# Fitting a nanobody to an SRPBCC protein

How can a binder cover nonpolar surface while also accommodating the acidic and polar groups beside it? That is the problem at this site on the SRPBCC domain-containing protein of *Pyruvatibacter mobilis*, where helices, strands and loops bring aromatic rings, prolines and carboxylates together.

Target sequence: MQIDVHGEMPGKGYTITRLLDAPRDLVFSVWTEPEHIRNWMFPANFQHTDGGCEVRVGGEWFAVIRSPGGEDYRMEGEYVEVVPGRRIVQTHQWINADGPGVKTLITITFEDEGSKTRLTFTQTGFEARDMRLSNSEGWGEVLDNLDAYLRREAA

Starting nanobody (VHH) sequence: QVQLVESGGGVVQPGRSLRLSCAASGFTSSIKRMGWYRQAPGKQRELVASIIGLFYITNYADSVKGRFTISRDNSKNTMYLQMNSLKPEDTAVYYCATNDDRSKLIEDYDHWGQGTQVTVSS

Predicted starting complex, target first:
């Protein structure tokens, strides 16, 4: 997993940057369409088993991922900002056995870099350093799957 | 060789707090799952709290929700259990458990500590 310099700020958040070999509009559609999301929004060796999103301000999203051992984990959120093709801001929380976890904020930007897309993923609002670092590890693996999926789609 | 060392147990009055620690050493890869279990005399061992390293996903037994908090420090391979508002029913030997394979079920931990006694009595 890679964490750039922004991921080193304790107590605030972390940033992951990926240079994706796909056009910006494709990367945006892959992030926002359930038929695409089911193919990449899970960490290494997990599966995506359920999900949905209504990509508009005030719309909700959720995803369920399944570990190799068969345990399901649910995350949910709400869209705060949607700039088509350019930027999404959405809330995020894990749904633990004892109820909703810490609510965080995810900001994603999509910028052209030649024929590729520079995706910047920032997550803020963590209450503890290890919570922040653990999420950066998990989302790093998810973004690796996104990269792999895009390579198949662009081929 | 993996070793787990629990500490922080003791005798306390009801309503008081204790913090348990579980230090892991001798591992060859990152610890992926960690949990606290307890066993009272005459009872089966039961899950108290667990944490999956990836995404920091936590679980708690109903009897401890709102009172106990599991946490960890990945840089030290150390897990903690903060136990607030302790009750006589929390009296038990507390065990930590880990594994380095997140594909395993929560009850299939590879490594267990020897336990630390927590006694809550007036």
């Amino acid at each position: 997993m890679q964490i750039d310099v922004h991921g080193e700020m304790p107590g605030k958040g972390y940033t992951i940057t990926r240079l994706l070999d796909a056009p910006r509009d494709l990367v945006f559609s892959v992030w926002t369409e359930p038929e695409h999301i089911r193919n990449w929004m899970f960490p290494a060796n997990f599966q995506h088993t359920d999900g949905g999103c209504e990509v508009r301000v005030g719309g909700e999203w959720f995803a369920v991922i399944r570990s190799p051992g068969g345990e399901d984990y649910r995350m949910e959120g709400e869209y705060v900002e949607v700039v088509p093709g350019r930027r999404i801001v959405q809330t995020h929380q894990w749904i633990n056995a004892d109820g909703p976890g810490v609510k965080t904020l995810i900001t994603i930007t999509f910028e052209d870099e030649g024929s590729k897309t520079r995706l910047t993923f920032t997550q803020t609002g963590f209450e503890a350093r290890d919570m922040r670092l653990s999420n950066s590890e998990g989302w790093g693996e998810v973004l690796d799957n996104l990269d792999a999926y895009l390579r198949r789609e662009a081929a | 060789q993996v070793q787990l060392v629990e500490s922080g147990g003791g005798v306390v009055q009801p309503g008081r707090s204790l913090r348990l620690s579980c230090a892991a050493s001798g591992f060859t890869s990152s610890i992926k799952r960690m949990g606290w279990y307890r066993q009272a005399p005459g009872k089966q061992r039961e899950l108290v709290a667990s944490i999956i390293g990836l995404f920091y996903i936590t679980n708690y037994a109903d009897s401890v929700k709102g009172r106990f908090t599991i946490s960890r420090d990945n840089s030290k391979n150390t897990m903690y259990l903060q136990m607030n508002s302790l009750k006589p029913e929390d009296t038990a030997v507390y065990y930590c458990a880990t594994n380095d394979d997140r594909s395993k079920l929560i009850e299939d931990y590879d490594h267990w500590g020897q336990g630390t006694q927590v006694t809550v009595s007036s």

All structures and binding outcomes here are computed estimates, with no measurement behind them. Numbering is sequential along each chain and follows no antibody scheme. Every mutation is in the binder, and each candidate is compared with the working design, the best one up to that point.

## 1. R102Y/K104P

What happens when tyrosine and proline replace two basic CDR3 residues?

Prediction: R102Y/K104P outperforms the start in silico and becomes the working design. Tyr102 gives up arginine's salt bridge to target Glu141 and hydrogen bond to the Ala44 backbone, but keeps Phe46 and adds Pro68. Pro104 rests against target Gly69 and Glu71, where lysine has no steady partner. Closer packing may outweigh the lost polar bonds, though neither mutation can be credited alone.

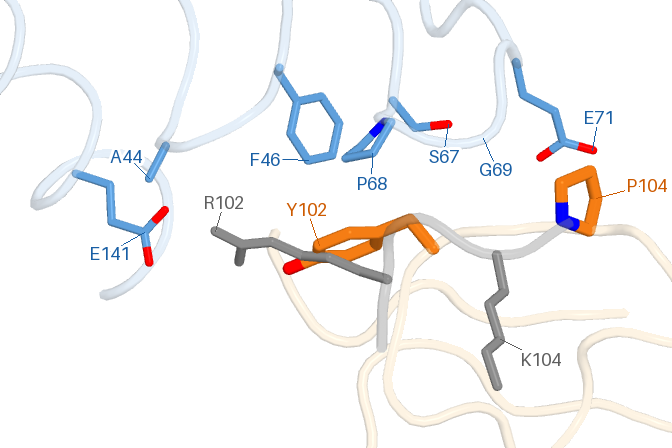
R102Y/K104P near target Phe46, Pro68, Gly69, Glu71 and Glu141, with old side chains gray, new ones orange and target residues blue. Throughout, dashed lines are the polar contacts of just the one model drawn; only those that persist from model to model count as bonds in the text.

## 2. G53L

How does leucine compare with glycine in CDR2?

Prediction: G53L is superior by the score and is kept. The backbone hydrogen bond to target Ser134 persists, while binder Arg72 loses its bond to that serine. Leucine adds no contact, so the interface leaves the gain unexplained.

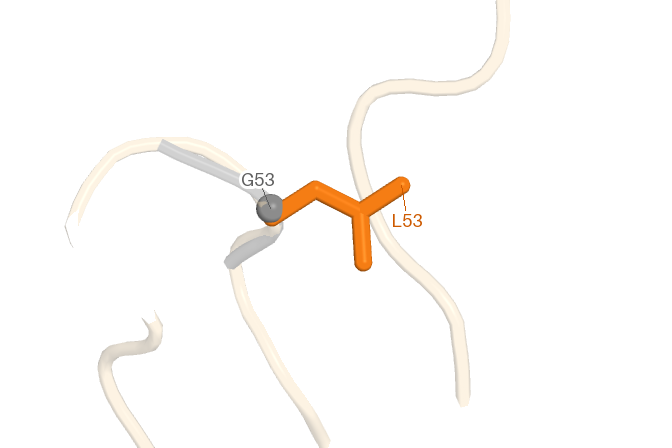
G53L, with no target residue near enough to draw.

## 3. Y56Q

What if glutamine replaces this CDR2 tyrosine?

Prediction: Y56Q is expected to reduce affinity greatly. Glutamine still meets target Asp130 and Met131 and bonds to the Asp130 backbone, but loses tyrosine's contact with Ser134. Binder Leu53 and Phe55 also lose their backbone hydrogen bonds to this helix, suggesting that the ring helps seat the loop.

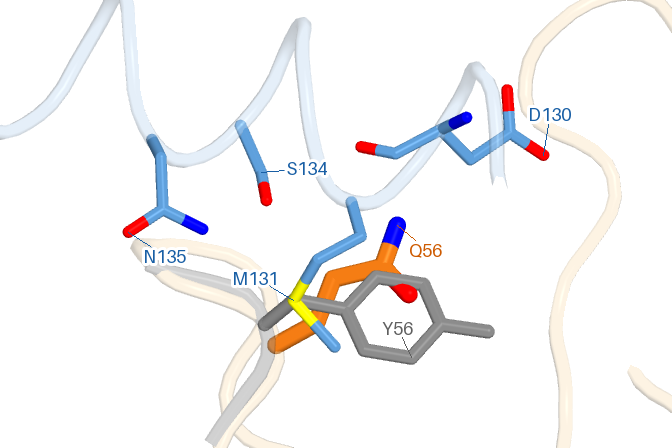
Y56Q beside target Asp130, Met131, Ser134 and Asn135.

## 4. S103T

What does an extra methyl group do in CDR3?

Prediction: S103T underperforms in silico. Serine only grazes target Gly69, and threonine makes no lasting contact. Branching may suit the loop less well, but so faint a contact explains little.

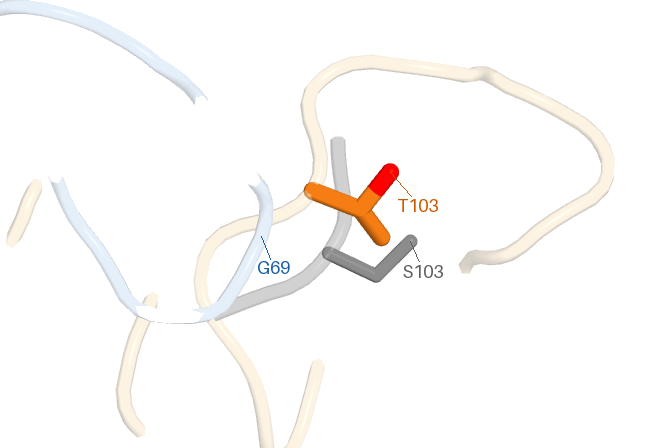
S103T beside target Gly69.

## 5. L53N

How does a polar amide fare at CDR2 position 53?

Prediction: With L53N, predicted affinity is higher, and the mutation carries forward. The backbone bond to target Ser134 remains, and framework Arg72 of the binder regains its own bond there. That may help, but it is an incomplete explanation, since G53L improves the design while losing the same bond.

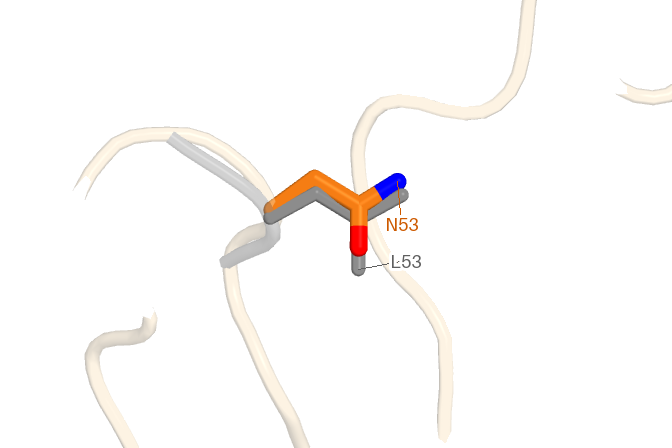
L53N, with no target residue within drawing range.

## 6. Y102H

What follows from exchanging the CDR3 tyrosine ring at position 102 for histidine's?

Prediction: Y102H is far inferior by the score. Histidine retains contact with target Phe46 and Pro68 but not Ser67. Its smaller, more polar ring probably covers this nonpolar patch less well, although the contact change is modest for so large a drop.

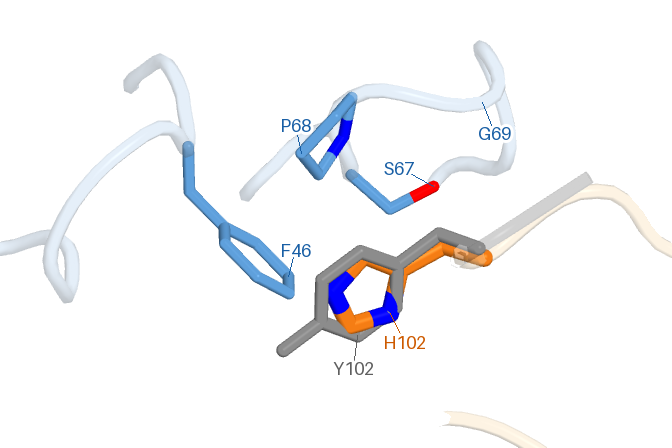
Y102H with target Phe46, Ser67, Pro68 and Gly69.

## 7. F55N

What if the CDR2 phenylalanine becomes asparagine?

Prediction: F55N underperforms severely in silico. Phe55 nestles among target Pro43, Trp94, Asn135, Gly138 and Trp139, with backbone hydrogen bonds to Ser134 and Asn135. The variant cannot be placed reliably, plausibly because a small amide cannot fill this largely hydrophobic pocket.

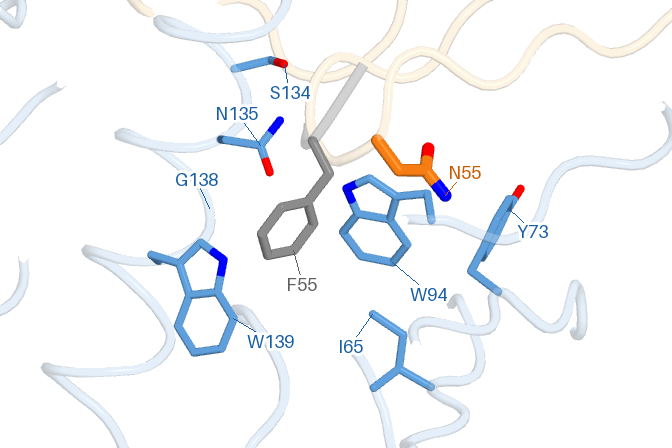
F55N with target Trp94, Ser134, Asn135, Gly138 and Trp139.

## 8. F55W

How does a larger aromatic ring fare at the same position?

Prediction: For F55W, predicted affinity is much lower. Phenylalanine's contacts between target Trp94 and the helix give way to an uncertain binding arrangement. Being aromatic is apparently not enough, and the indole may be too bulky.

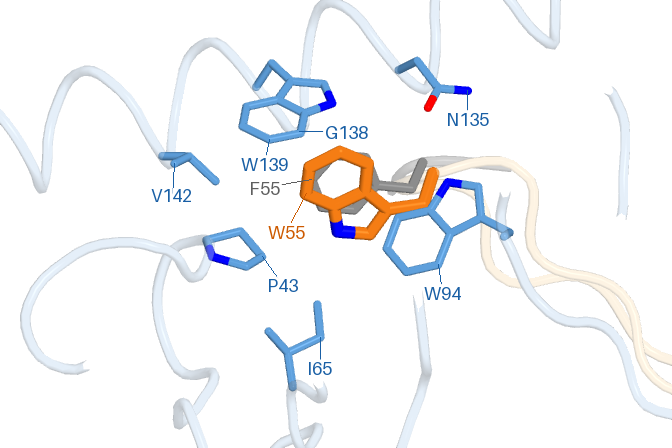
F55W among target Pro43, Ile65, Trp94, Trp139 and Val142.

## 9. I57L

What comes of moving a side-chain branch in CDR2?

Prediction: I57L is expected to enhance affinity and joins the working design. Both isomers lie against target Tyr73 and Trp94. Binder Phe55 now reaches target Val142 and binder Asn59 engages Tyr73, while framework Lys65 leaves target Asp98. Leucine's shape may let its neighbours settle closer.

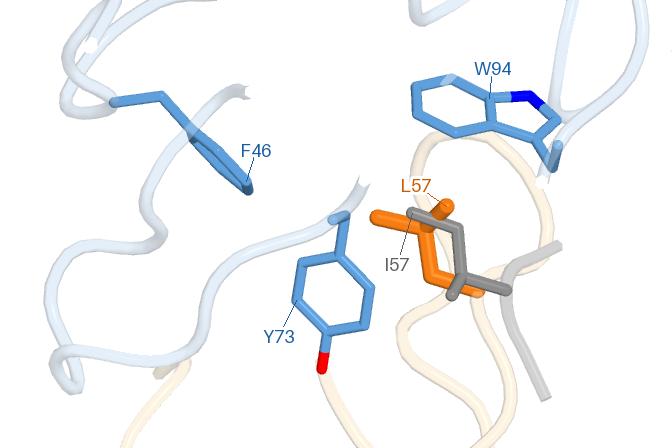
I57L with target Phe46, Tyr73 and Trp94.

## 10. N59W

How does tryptophan compare with asparagine further along CDR2?

Prediction: N59W is inferior by the score. Asn59 touches target Tyr73 and hydrogen-bonds to it, whereas tryptophan finds no stable partner. A compact polar group seems to fit better here.

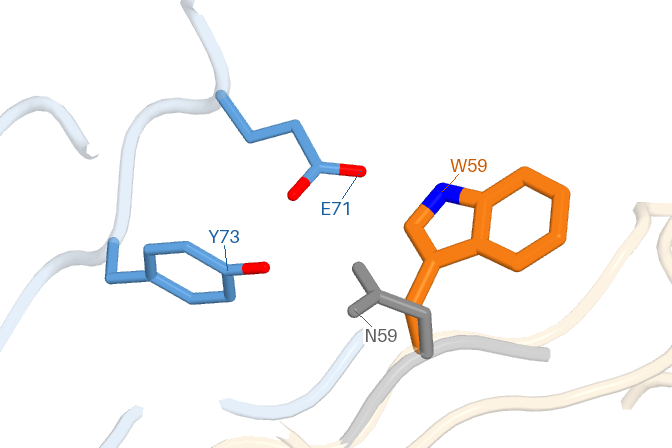
N59W near target Glu71 and Tyr73.

## 11. P104D

What if aspartate replaces the CDR3 proline?

Prediction: P104D has lower predicted affinity. Proline's fit against target Gly69 and Glu71 is exchanged for a carboxylate near Glu71, which probably repels it. Binder Asn59 also loses hold of target Tyr73, and binder Arg72 of target Ser134.

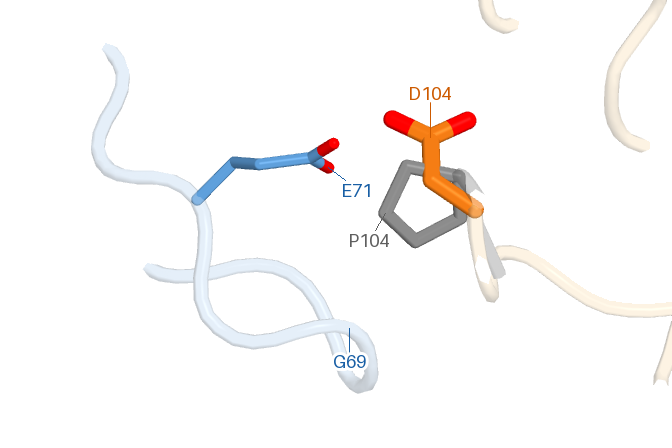
P104D beside target Gly69 and Glu71.

## 12. Y102T

How does a short hydroxyl-bearing side chain fare at CDR3 position 102?

Prediction: Y102T underperforms in silico. Tyrosine covers target Phe46 and Pro68, while threonine, apparently too short, merely brushes Pro68. Binder Phe55 also loses a contact with target Ile65 and its backbone bond to Asn135.

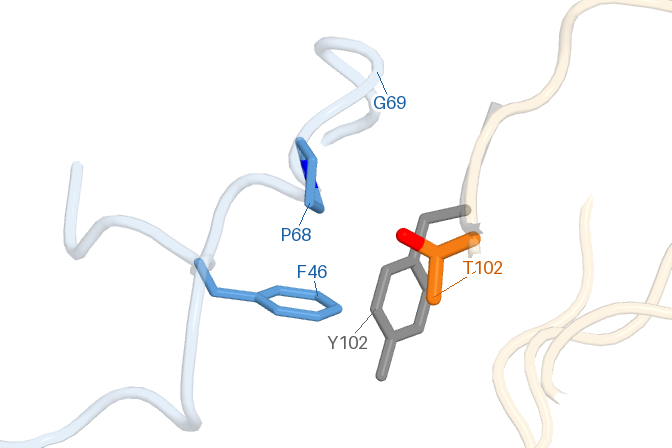
Y102T with target Phe46, Pro68 and Gly69.

## 13. F55P

What does proline do at CDR2 position 55?

Prediction: F55P is expected to reduce affinity sharply. Phe55 spans the target pocket from Ile65 to Val142, but the variant yields no trustworthy placement. Proline lacks both that reach and a backbone NH, and either could matter.

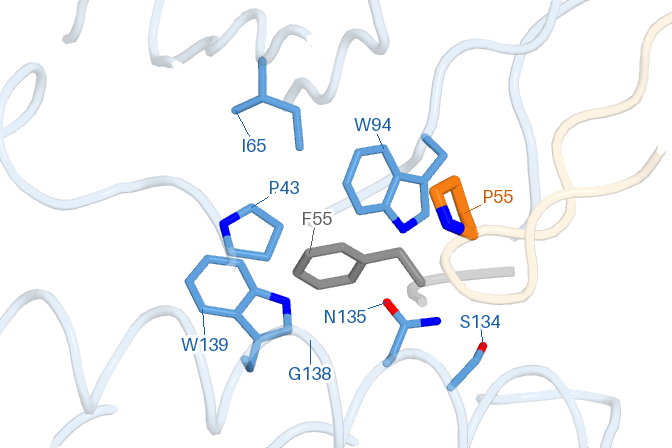
F55P among target Pro43, Ile65, Trp94, Ser134 and Trp139.

## 14. Y56H/Y102M

What happens with histidine in CDR2 and methionine in CDR3 together?

Prediction: Y56H/Y102M is inferior by the score. Each keeps its tyrosine's target partners: Asp130, Met131 and Ser134 for His56, and Phe46 and Pro68 for Met102. Binder Tyr60 gains target Asp98, but binder Asn53 loses its bond to Ser134, and binder Phe55 its Ile65 contact and Asn135 bond. CDR2 may sit less snugly, though the two mutations' effects cannot be separated.

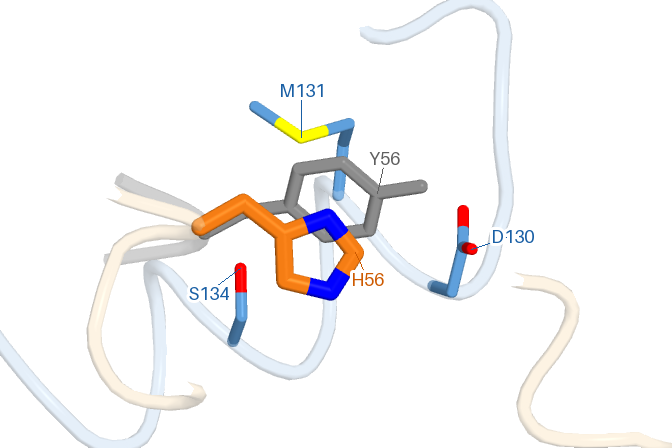
Y56H beside target Asp130, Met131 and Ser134.

## 15. F55V

How does an aliphatic side chain compare with the ring at CDR2 position 55?

Prediction: Predicted affinity is far lower with F55V. No dependable model of the complex emerges. Valine is hydrophobic, but probably too short to reach target Trp94 and Trp139 as phenylalanine does.

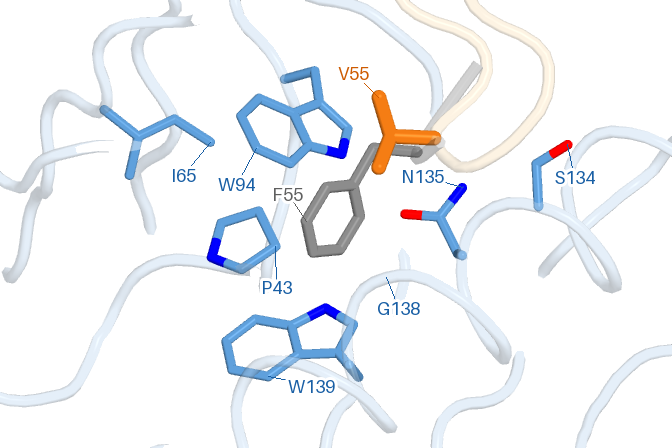
F55V laid onto the working design's pose, with target Pro43, Ile65, Trp94 and Trp139.

## 16. R33D

What is the effect of reversing a charge in CDR1?

Prediction: R33D underperforms by a wide margin in silico. Arg33 forms a salt bridge with target Glu71, whereas aspartate holds no steady contact and is presumably repelled. Binder Asn59 also parts from target Tyr73, and binder Phe55 loses its bond to Asn135.

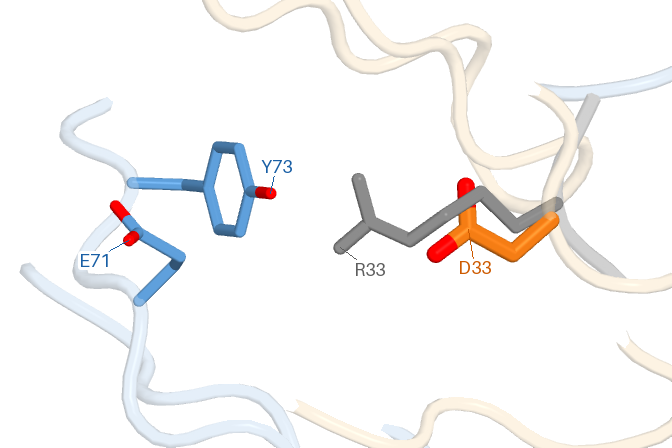
R33D near target Glu71 and Tyr73.

## 17. F55G

What if CDR2 position 55 becomes glycine?

Prediction: F55G is far inferior by the score. The binder's position becomes uncertain, probably because nothing replaces the phenyl ring in the target pocket and the loop is more flexible.

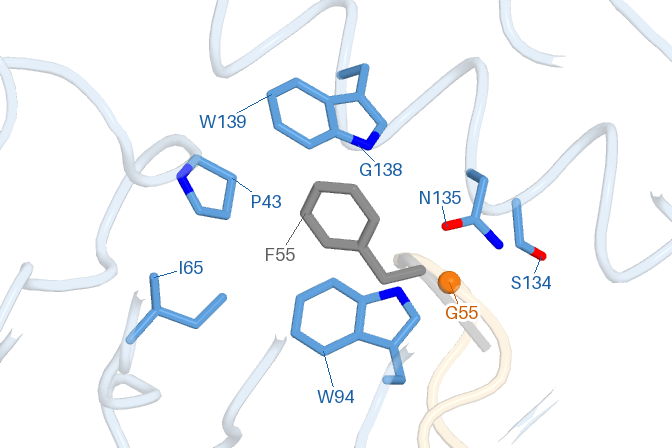
F55G laid onto the working design's pose, with target Pro43, Ile65, Trp94 and Trp139.

## The resulting design

Candidate 9 is the best overall. It differs from the start by G53N/I57L/R102Y/K104P, has far higher predicted affinity, and its interface is modelled with confidence.

Final sequence: QVQLVESGGGVVQPGRSLRLSCAASGFTSSIKRMGWYRQAPGKQRELVASIINLFYLTNYADSVKGRFTISRDNSKNTMYLQMNSLKPEDTAVYYCATNDDYSPLIEDYDHWGQGTQVTVSS

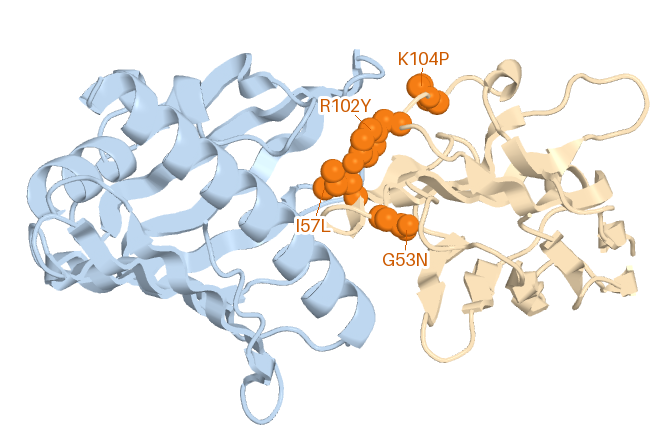
The final complex, with the target pale blue, the binder pale orange and side chains that differ from the start as orange spheres.

## What does this target want from a binder?

The predictions favor an interface centred on CDR2. Binder Phe55 fills the pocket around target Trp94 and Trp139, Tyr56 lies along the helix, and leucine is preferred to isoleucine at position 57. Asparagine is the best residue tried at binder positions 53 and 59, where it bonds to target Ser134 through the backbone and to Tyr73, respectively.

Around that core, they favor tyrosine at binder position 102 over target Phe46 and Pro68, serine at 103, proline at 104, and positively charged Arg33 opposite target Glu71. They argue against replacing Phe55, trading Tyr56 or Tyr102 for smaller side chains, adding bulk at position 59, or bringing an acidic group near target Glu71.